Q: How does this starting antibody Fv sit on its target, a putative bacterial PIN-family toxin from a toxin-antitoxin system?

Target: MIRAIIDTNVLMSGIFWSGMPAKILDAWQEKKIKVVISPDILEEYTRVSKILSKKYSGVDIMPIIDLITIYSELFTPQPLPTSVSRDPDDDKFLALAIAANCKIIITGDRDLLDIQNYAGVTCIKPIDFIKLYLEKK

Starting design: VH: QVQLVQSGAEVKKPGASVKVSCKGSGYTFSDYYIHWVRQAPGQRLEWIGEINLSDLDIKYNQKFKGRVTLTVDISASTAYMELSSLRSEDTAVYYCAREQGLIGMDIWGQGTLVTVSS VL: DVVMTQSPLSLPVTPGEPASISCRSSQSIDGGLSVLRFNWYLQKPGQSPQLLIYGISFRFSGVPDRFSGSGSGTDFTLKISRVEAEDVGVYYCMQRSLTSTTFGQGTKVEIK

This is the structural model for those sequences.
């Protein structure tokens, strides 16, 4: 079981649609992945889910977010000592990776993907994660 | 409005094939799964298969493998289910349904009656 | 393959009274996202099926709060607190695995 942090856009895409993010959630359902979260990331999940639920016709996905909380590993990290990503809102994913000793962040965000080997943490696209960690097994 | 519209009813003889169409409108067709489900008169719903329209991955109910083919024309927003070597027990209403991610089959077509009789 | 077994298969009810439908799966629906792959559908007479409950217990958009789902493991229940005439139809439980989708036999709810 591979421990991973999933960025907000990957999670939301997997909840609503059928692309590569959906295959990440399939791997979670198969217990091939253990998802790691923090209160800050959960707050972002909640905020973005409300925006998307309004945009895409009234399906309240808060029950899905509640289930995610129950079935994830929760950590409360300290903020990074200095900003690392070009987008400071992304630093919470790195802070969590360090606090949880979780070496994988699954993301499509270029700002996170451009970070190379910060504290041994790998930022990786959903398609590349599937190829390197799920299909080789 | 989001909807799936299926082709009309068909009458077929045993041994023939049938191809049912399912046209989506009001949404981005290629972002979802399409399931095919049938219901013989007075019987349960029976899953035939699904196609992931984002990558064209297809899964079939093993019962139908070898007789069913799922295809899609993305530019026409239309999915197709073809069932070959028809038998009288294939008489059913055939539905297509969109699956919205982790939520479920939220939009269903109106159904297509296929009657197989000699 | 996962087999879904519903009971009862026929459920005549008096309007205003509660109804309860059981669904048993042949394999446990463990924790995690697997719970989101268990749904209830209603097929009203002459209509296509419609999504009623997803994720075991979450009402789909527009579904009245008299409908509730519960369960865990292999045993799941759909309840209607006060049946109305518009609730007649066939209720199906369903689970979706990564390889197949399986419906229960259906429970026909009708007014007696």

A: The heavy chain meets the target's Ile15 to Ser18 stretch and forms salt bridges with its Lys23. The light chain lies against target helices around Gln29 and Leu67. Numbering is sequential along each chain. All structures and binding effects here are computed, not measured.

Q: What does light-chain Gly32Val do?

A: Glycine only grazes target Tyr71. Predicted affinity holds steady, so the starting design remains the baseline. Valine rests against target Trp28 and Tyr71, but packing lost elsewhere may offset that.

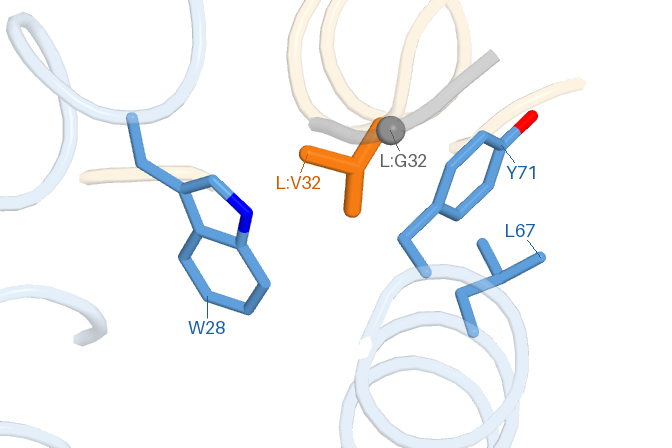
Light-chain Gly32Val near target Trp28, Leu67 and Tyr71, with the old side chain gray, the new orange and target residues blue. In every panel, a dashed line is a polar contact in that particular model; the description keeps to bonds found in a majority of the models.

Q: And light-chain Leu36Tyr with Leu98Phe?

A: Leu36 contacts target Ile64 and Leu67, and Leu98 target Asp26 and Glu30. The variant underperforms badly in silico and is dropped. Both rings keep those partners and add contacts, yet both chains lose packing against target Leu25. Their bulk may disturb the fit, though neither can be blamed alone.

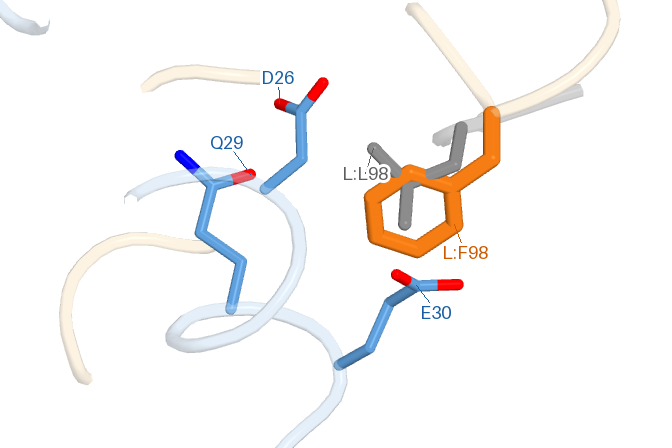
Light-chain Leu98Phe near target Asp26, Gln29 and Glu30.

Q: What about light-chain Phe58Met?

A: The ring lies against target Pro63 and Leu67. The replacement is predicted to be tolerated, leaving the baseline unchanged. Methionine keeps Pro63 and trades Leu67 for target Ile64, suggesting that another hydrophobic side chain can serve.

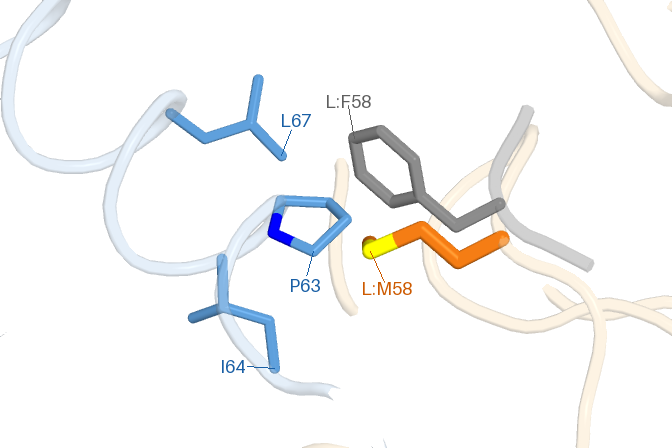
Light-chain Phe58Met near target Pro63, Ile64 and Leu67.

Q: How does heavy-chain Gln100Leu fare?

A: Glutamine leans on target Phe16. Predicted affinity rises, and this variant becomes the baseline. Leucine only brushes target Ile15, Phe16, Ser57 and Val59, so the gain may come from removing a polar amide from mostly nonpolar surroundings.

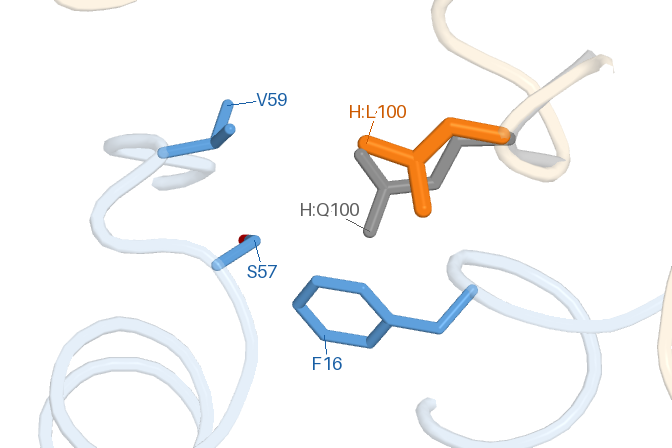
Heavy-chain Gln100Leu near target Phe16, Ser57 and Val59.

Q: What happens with heavy-chain Ser54Thr?

A: Serine hydrogen-bonds to the backbone and side chain of target Ser18. Predicted binding is much the same, and the baseline stands. Threonine retains the side-chain bond and swaps the other for contact with target Gly19, apparently an even exchange.

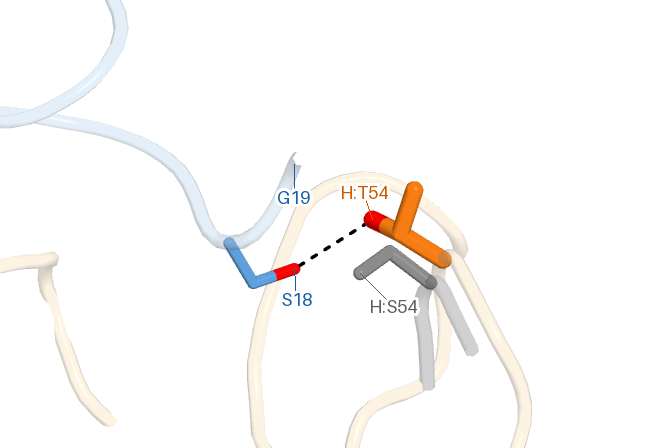
Heavy-chain Ser54Thr near target Ser18 and Gly19.

Q: And light-chain Gly32Arg?

A: In this baseline, the glycine backbone hydrogen-bonds to target Tyr71. The variant performs comparably in silico and is not kept. Arginine touches target Met1, Trp28, Gln29, Lys31 and Tyr71 and bonds to the target backbone. Repulsion from nearby target Lys34 may cancel the benefit.

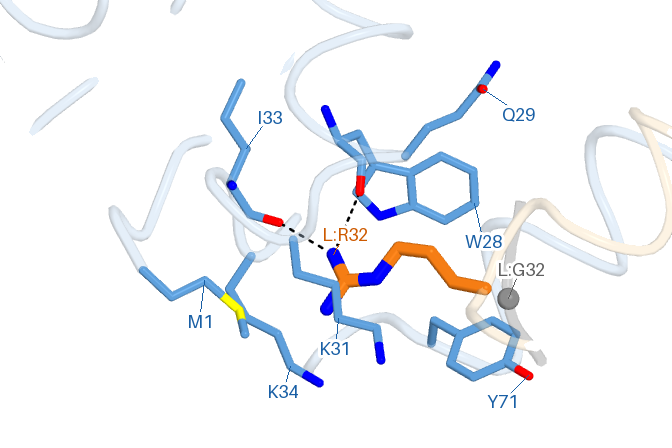
Light-chain Gly32Arg near target Trp28, Lys31, Lys34 and Tyr71.

Q: What does heavy-chain Tyr32Phe do?

A: Tyrosine packs against and hydrogen-bonds to target Trp17, while its backbone bonds to target Ser18. Predicted affinity hardly moves, so tyrosine stays. Phenylalanine loses only the bond to Trp17, suggesting that the hydroxyl is dispensable.

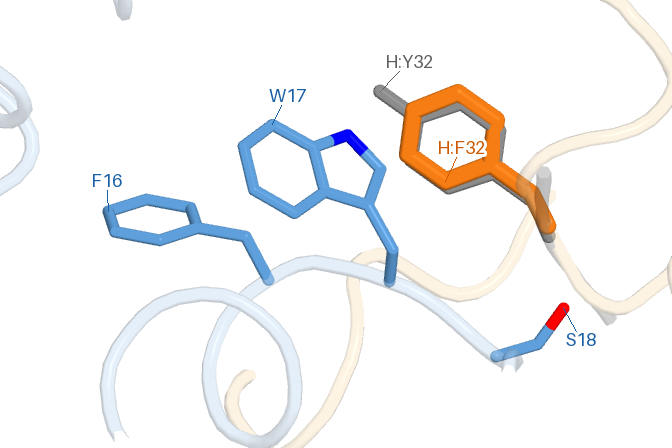
Heavy-chain Tyr32Phe near target Phe16, Trp17 and Ser18.

Q: How about light-chain Phe58Arg?

A: Phenylalanine covers target Pro63 and Leu67. The replacement is predicted to impair binding severely and is discarded. Arginine retains only Pro63, and light-chain Tyr54 loses its packing against target Ile64. Methionine gives up Leu67 harmlessly, so the likelier problem is charge on a hydrophobic patch.

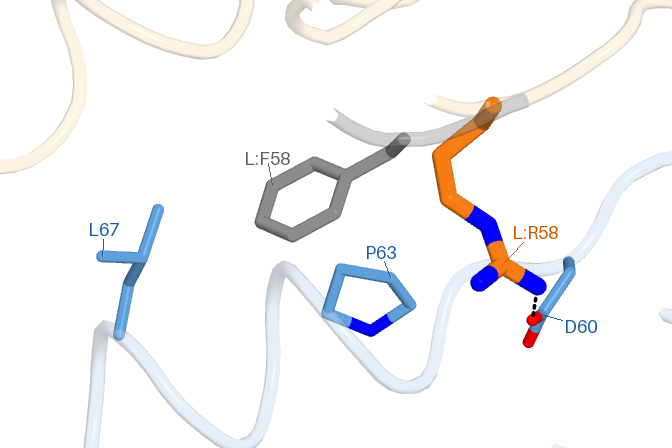
Light-chain Phe58Arg near target Asp60, Pro63 and Leu67.

Q: And heavy-chain Asn52Thr?

A: Asparagine hydrogen-bonds to the backbone and side chain of target Ser18. By the model, binding is about as likely, and the baseline holds. Threonine merely skims target Ser18 and Gly19, but closer packing of heavy-chain Leu100 against target Phe16 and Val59 may compensate.

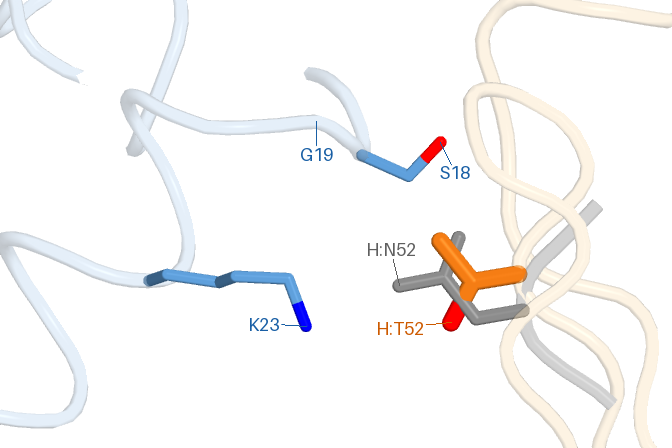
Heavy-chain Asn52Thr near target Ser18, Gly19 and Lys23.

Q: What comes of heavy-chain Tyr33Ala?

A: Tyrosine presses against target Ser18. The replacement is predicted to improve binding and joins the baseline. Alanine scarcely reaches Ser18, and heavy-chain Tyr32 and Ser54 lose hydrogen bonds to it. The contacts do not explain the gain, though relief of crowding is possible.

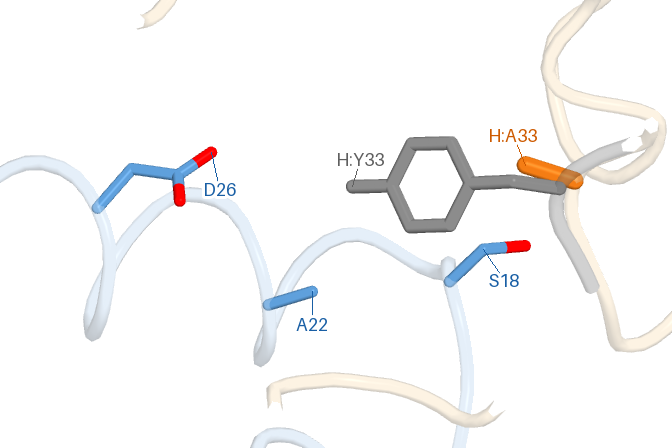
Heavy-chain Tyr33Ala near target Ser18, Ala22 and Asp26.

Q: What about heavy-chain Gly101Ser with light-chain Ser97Thr?

A: Gly101 shares a backbone hydrogen bond with target Phe16, while Ser97 has no lasting target contact. The pair outperforms the baseline in silico, and both are carried forward. Ser101 keeps that bond, adds one to the backbone of target Gly14, and nestles against target Phe16 and Trp17. Thr97 still lacks a steady partner, so Ser101 may matter more, but no variant separates them.

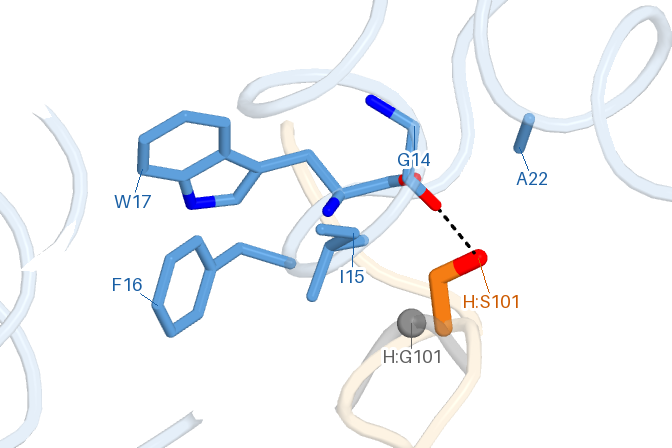
Heavy-chain Gly101Ser near target Gly14, Phe16 and Trp17.

Q: How do light-chain Leu36Pro and Phe58Tyr fare together?

A: Both original residues touch target Leu67, with leucine also on target Ile64 and phenylalanine on target Pro63. Predicted affinity falls sharply, and neither replacement is kept. Proline hardly reaches Leu67, and tyrosine holds only Pro63. Together they probably weaken the hydrophobic grip on this helix.

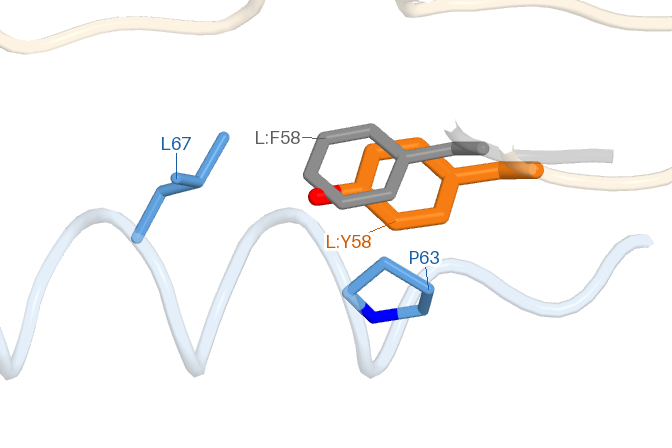
Light-chain Phe58Tyr near target Pro63 and Leu67.

Q: What does heavy-chain Ser54Thr do on the present baseline?

A: Serine now bonds only to the backbone of target Ser18. The replacement is again predicted to be neutral and is left out. Threonine keeps the bond and adds packing against target Ser18 and Gly19, perhaps balanced by hydrogen bonds lost elsewhere.

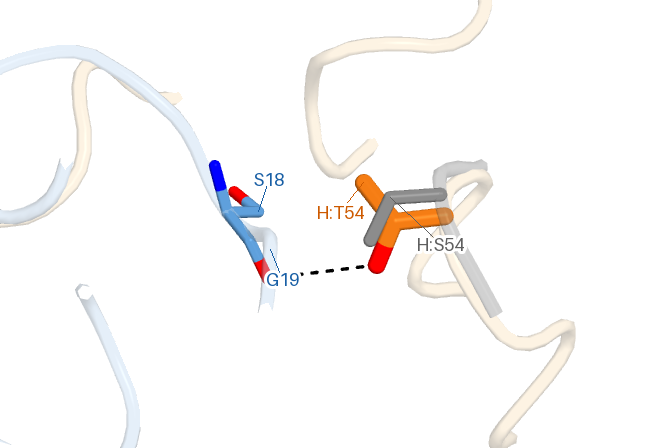
Heavy-chain Ser54Thr beside target Ser18 and Gly19.

Q: And heavy-chain Ile103Trp with light-chain Tyr54Phe?

A: Ile103 lightly touches target Ile15, Phe16, Val59, Ile61 and Ile64, and Tyr54 rests on that same Ile64. By the model, this variant is far less likely to bind, so the baseline stays. Tryptophan packs into that hydrophobic cluster and phenylalanine shifts to target Pro63, but heavy-chain Ser101 loses its hold on target Phe16. The larger ring may displace the loop, although the missing tyrosine hydroxyl could also matter.

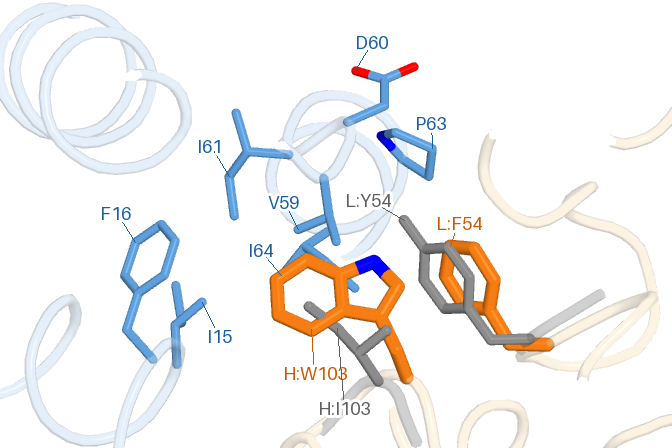
Heavy-chain Ile103Trp and light-chain Tyr54Phe near target Ile15, Val59, Ile61, Pro63 and Ile64.

Q: What happens with light-chain Leu36Ile?

A: Leucine sits against target Ile64 and Leu67. The replacement is predicted to be damaging and is dropped. Isoleucine leaves both for target Gln29. Branching nearer the backbone probably fits poorly, so shape appears to matter alongside hydrophobicity.

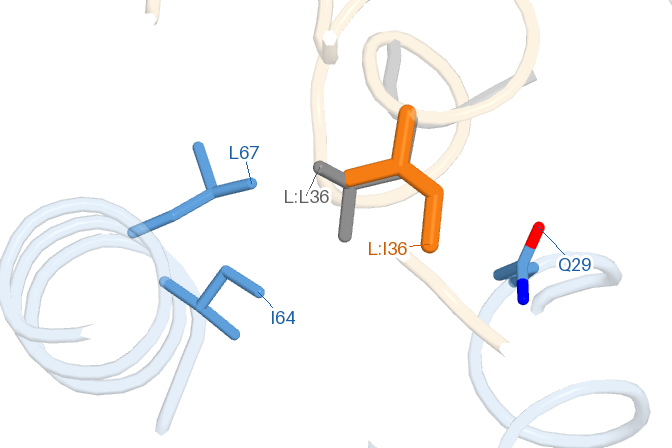
Light-chain Leu36Ile near target Gln29, Ile64 and Leu67.

Q: How about heavy-chain Leu102Val with light-chain Leu98Asn?

A: Leu102 contacts target Ile15, Leu25 and Ile64, with a backbone bond to Ile15, while Leu98 meets target Asp26 and Glu30. Predicted affinity stays level, and neither is adopted. Valine loses only Ile64, and asparagine leaves Asp26 but hydrogen-bonds to Glu30. The preserved backbone bond and new polar contact may cushion the lost packing.

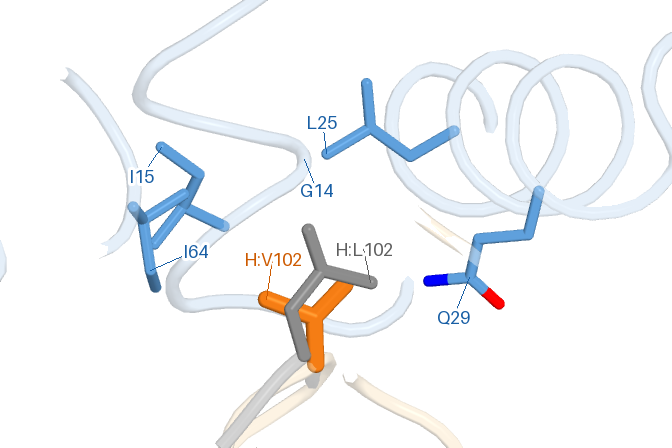
Heavy-chain Leu102Val near target Ile15, Leu25 and Ile64.

Q: And heavy-chain Asn52Asp?

A: Asparagine still bonds to both the backbone and side chain of target Ser18. The variant roughly matches the baseline in silico and does not replace it. Aspartate keeps only the side-chain bond. As with threonine, the full network seems unnecessary.

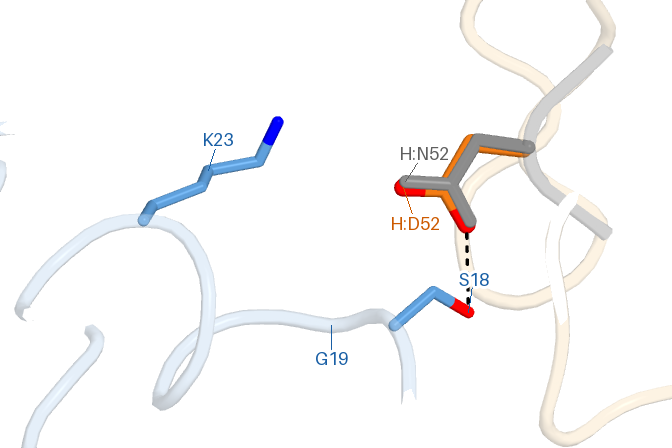
Heavy-chain Asn52Asp near target Ser18, Gly19 and Lys23.

Q: Which design ranks highest overall?

A: The one with heavy-chain Tyr33Ala, Gln100Leu and Gly101Ser plus light-chain Ser97Thr. It far outperforms the start in silico, with a confidently predicted interface.

Its sequence: VH: QVQLVQSGAEVKKPGASVKVSCKGSGYTFSDYAIHWVRQAPGQRLEWIGEINLSDLDIKYNQKFKGRVTLTVDISASTAYMELSSLRSEDTAVYYCARELSLIGMDIWGQGTLVTVSS VL: DVVMTQSPLSLPVTPGEPASISCRSSQSIDGGLSVLRFNWYLQKPGQSPQLLIYGISFRFSGVPDRFSGSGSGTDFTLKISRVEAEDVGVYYCMQRTLTSTTFGQGTKVEIK

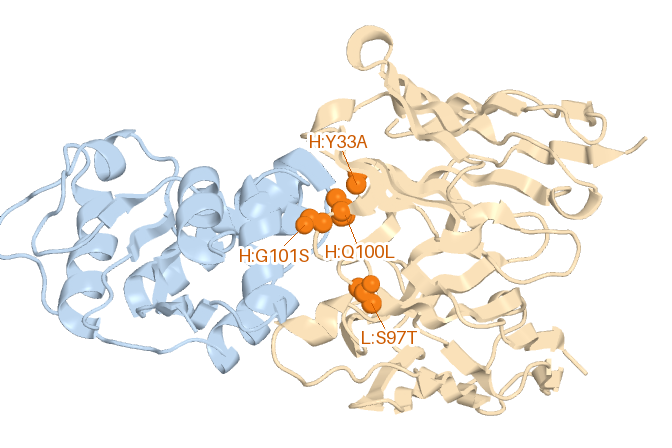
The whole final complex, with the target pale blue, the binder pale orange and side chains that differ from the start as orange spheres.

Q: What does this target want from a binder?

A: The predictions favor a close heavy-chain fit along target Gly14 to Ser18, with backbone hydrogen bonds from positions 31, 101 and 102 and an aromatic ring at 32. They prefer small alanine at heavy-chain 33, nonpolar leucine at 100, and serine at 101 alongside light-chain Thr97. Heavy-chain 52 and 54 accept other small polar residues.

On the light chain, they favor hydrophobic cover for target Pro63, Ile64 and Leu67: leucine at 36, and phenylalanine or methionine at 58. Light-chain Leu33 and Arg37 engage target Trp28 to Glu30, while extra contacts from light-chain 32 bring no predicted gain. The predictions argue against arginine at light-chain 58, reshaping light-chain Leu36, and combining heavy-chain Trp103 with light-chain Phe54.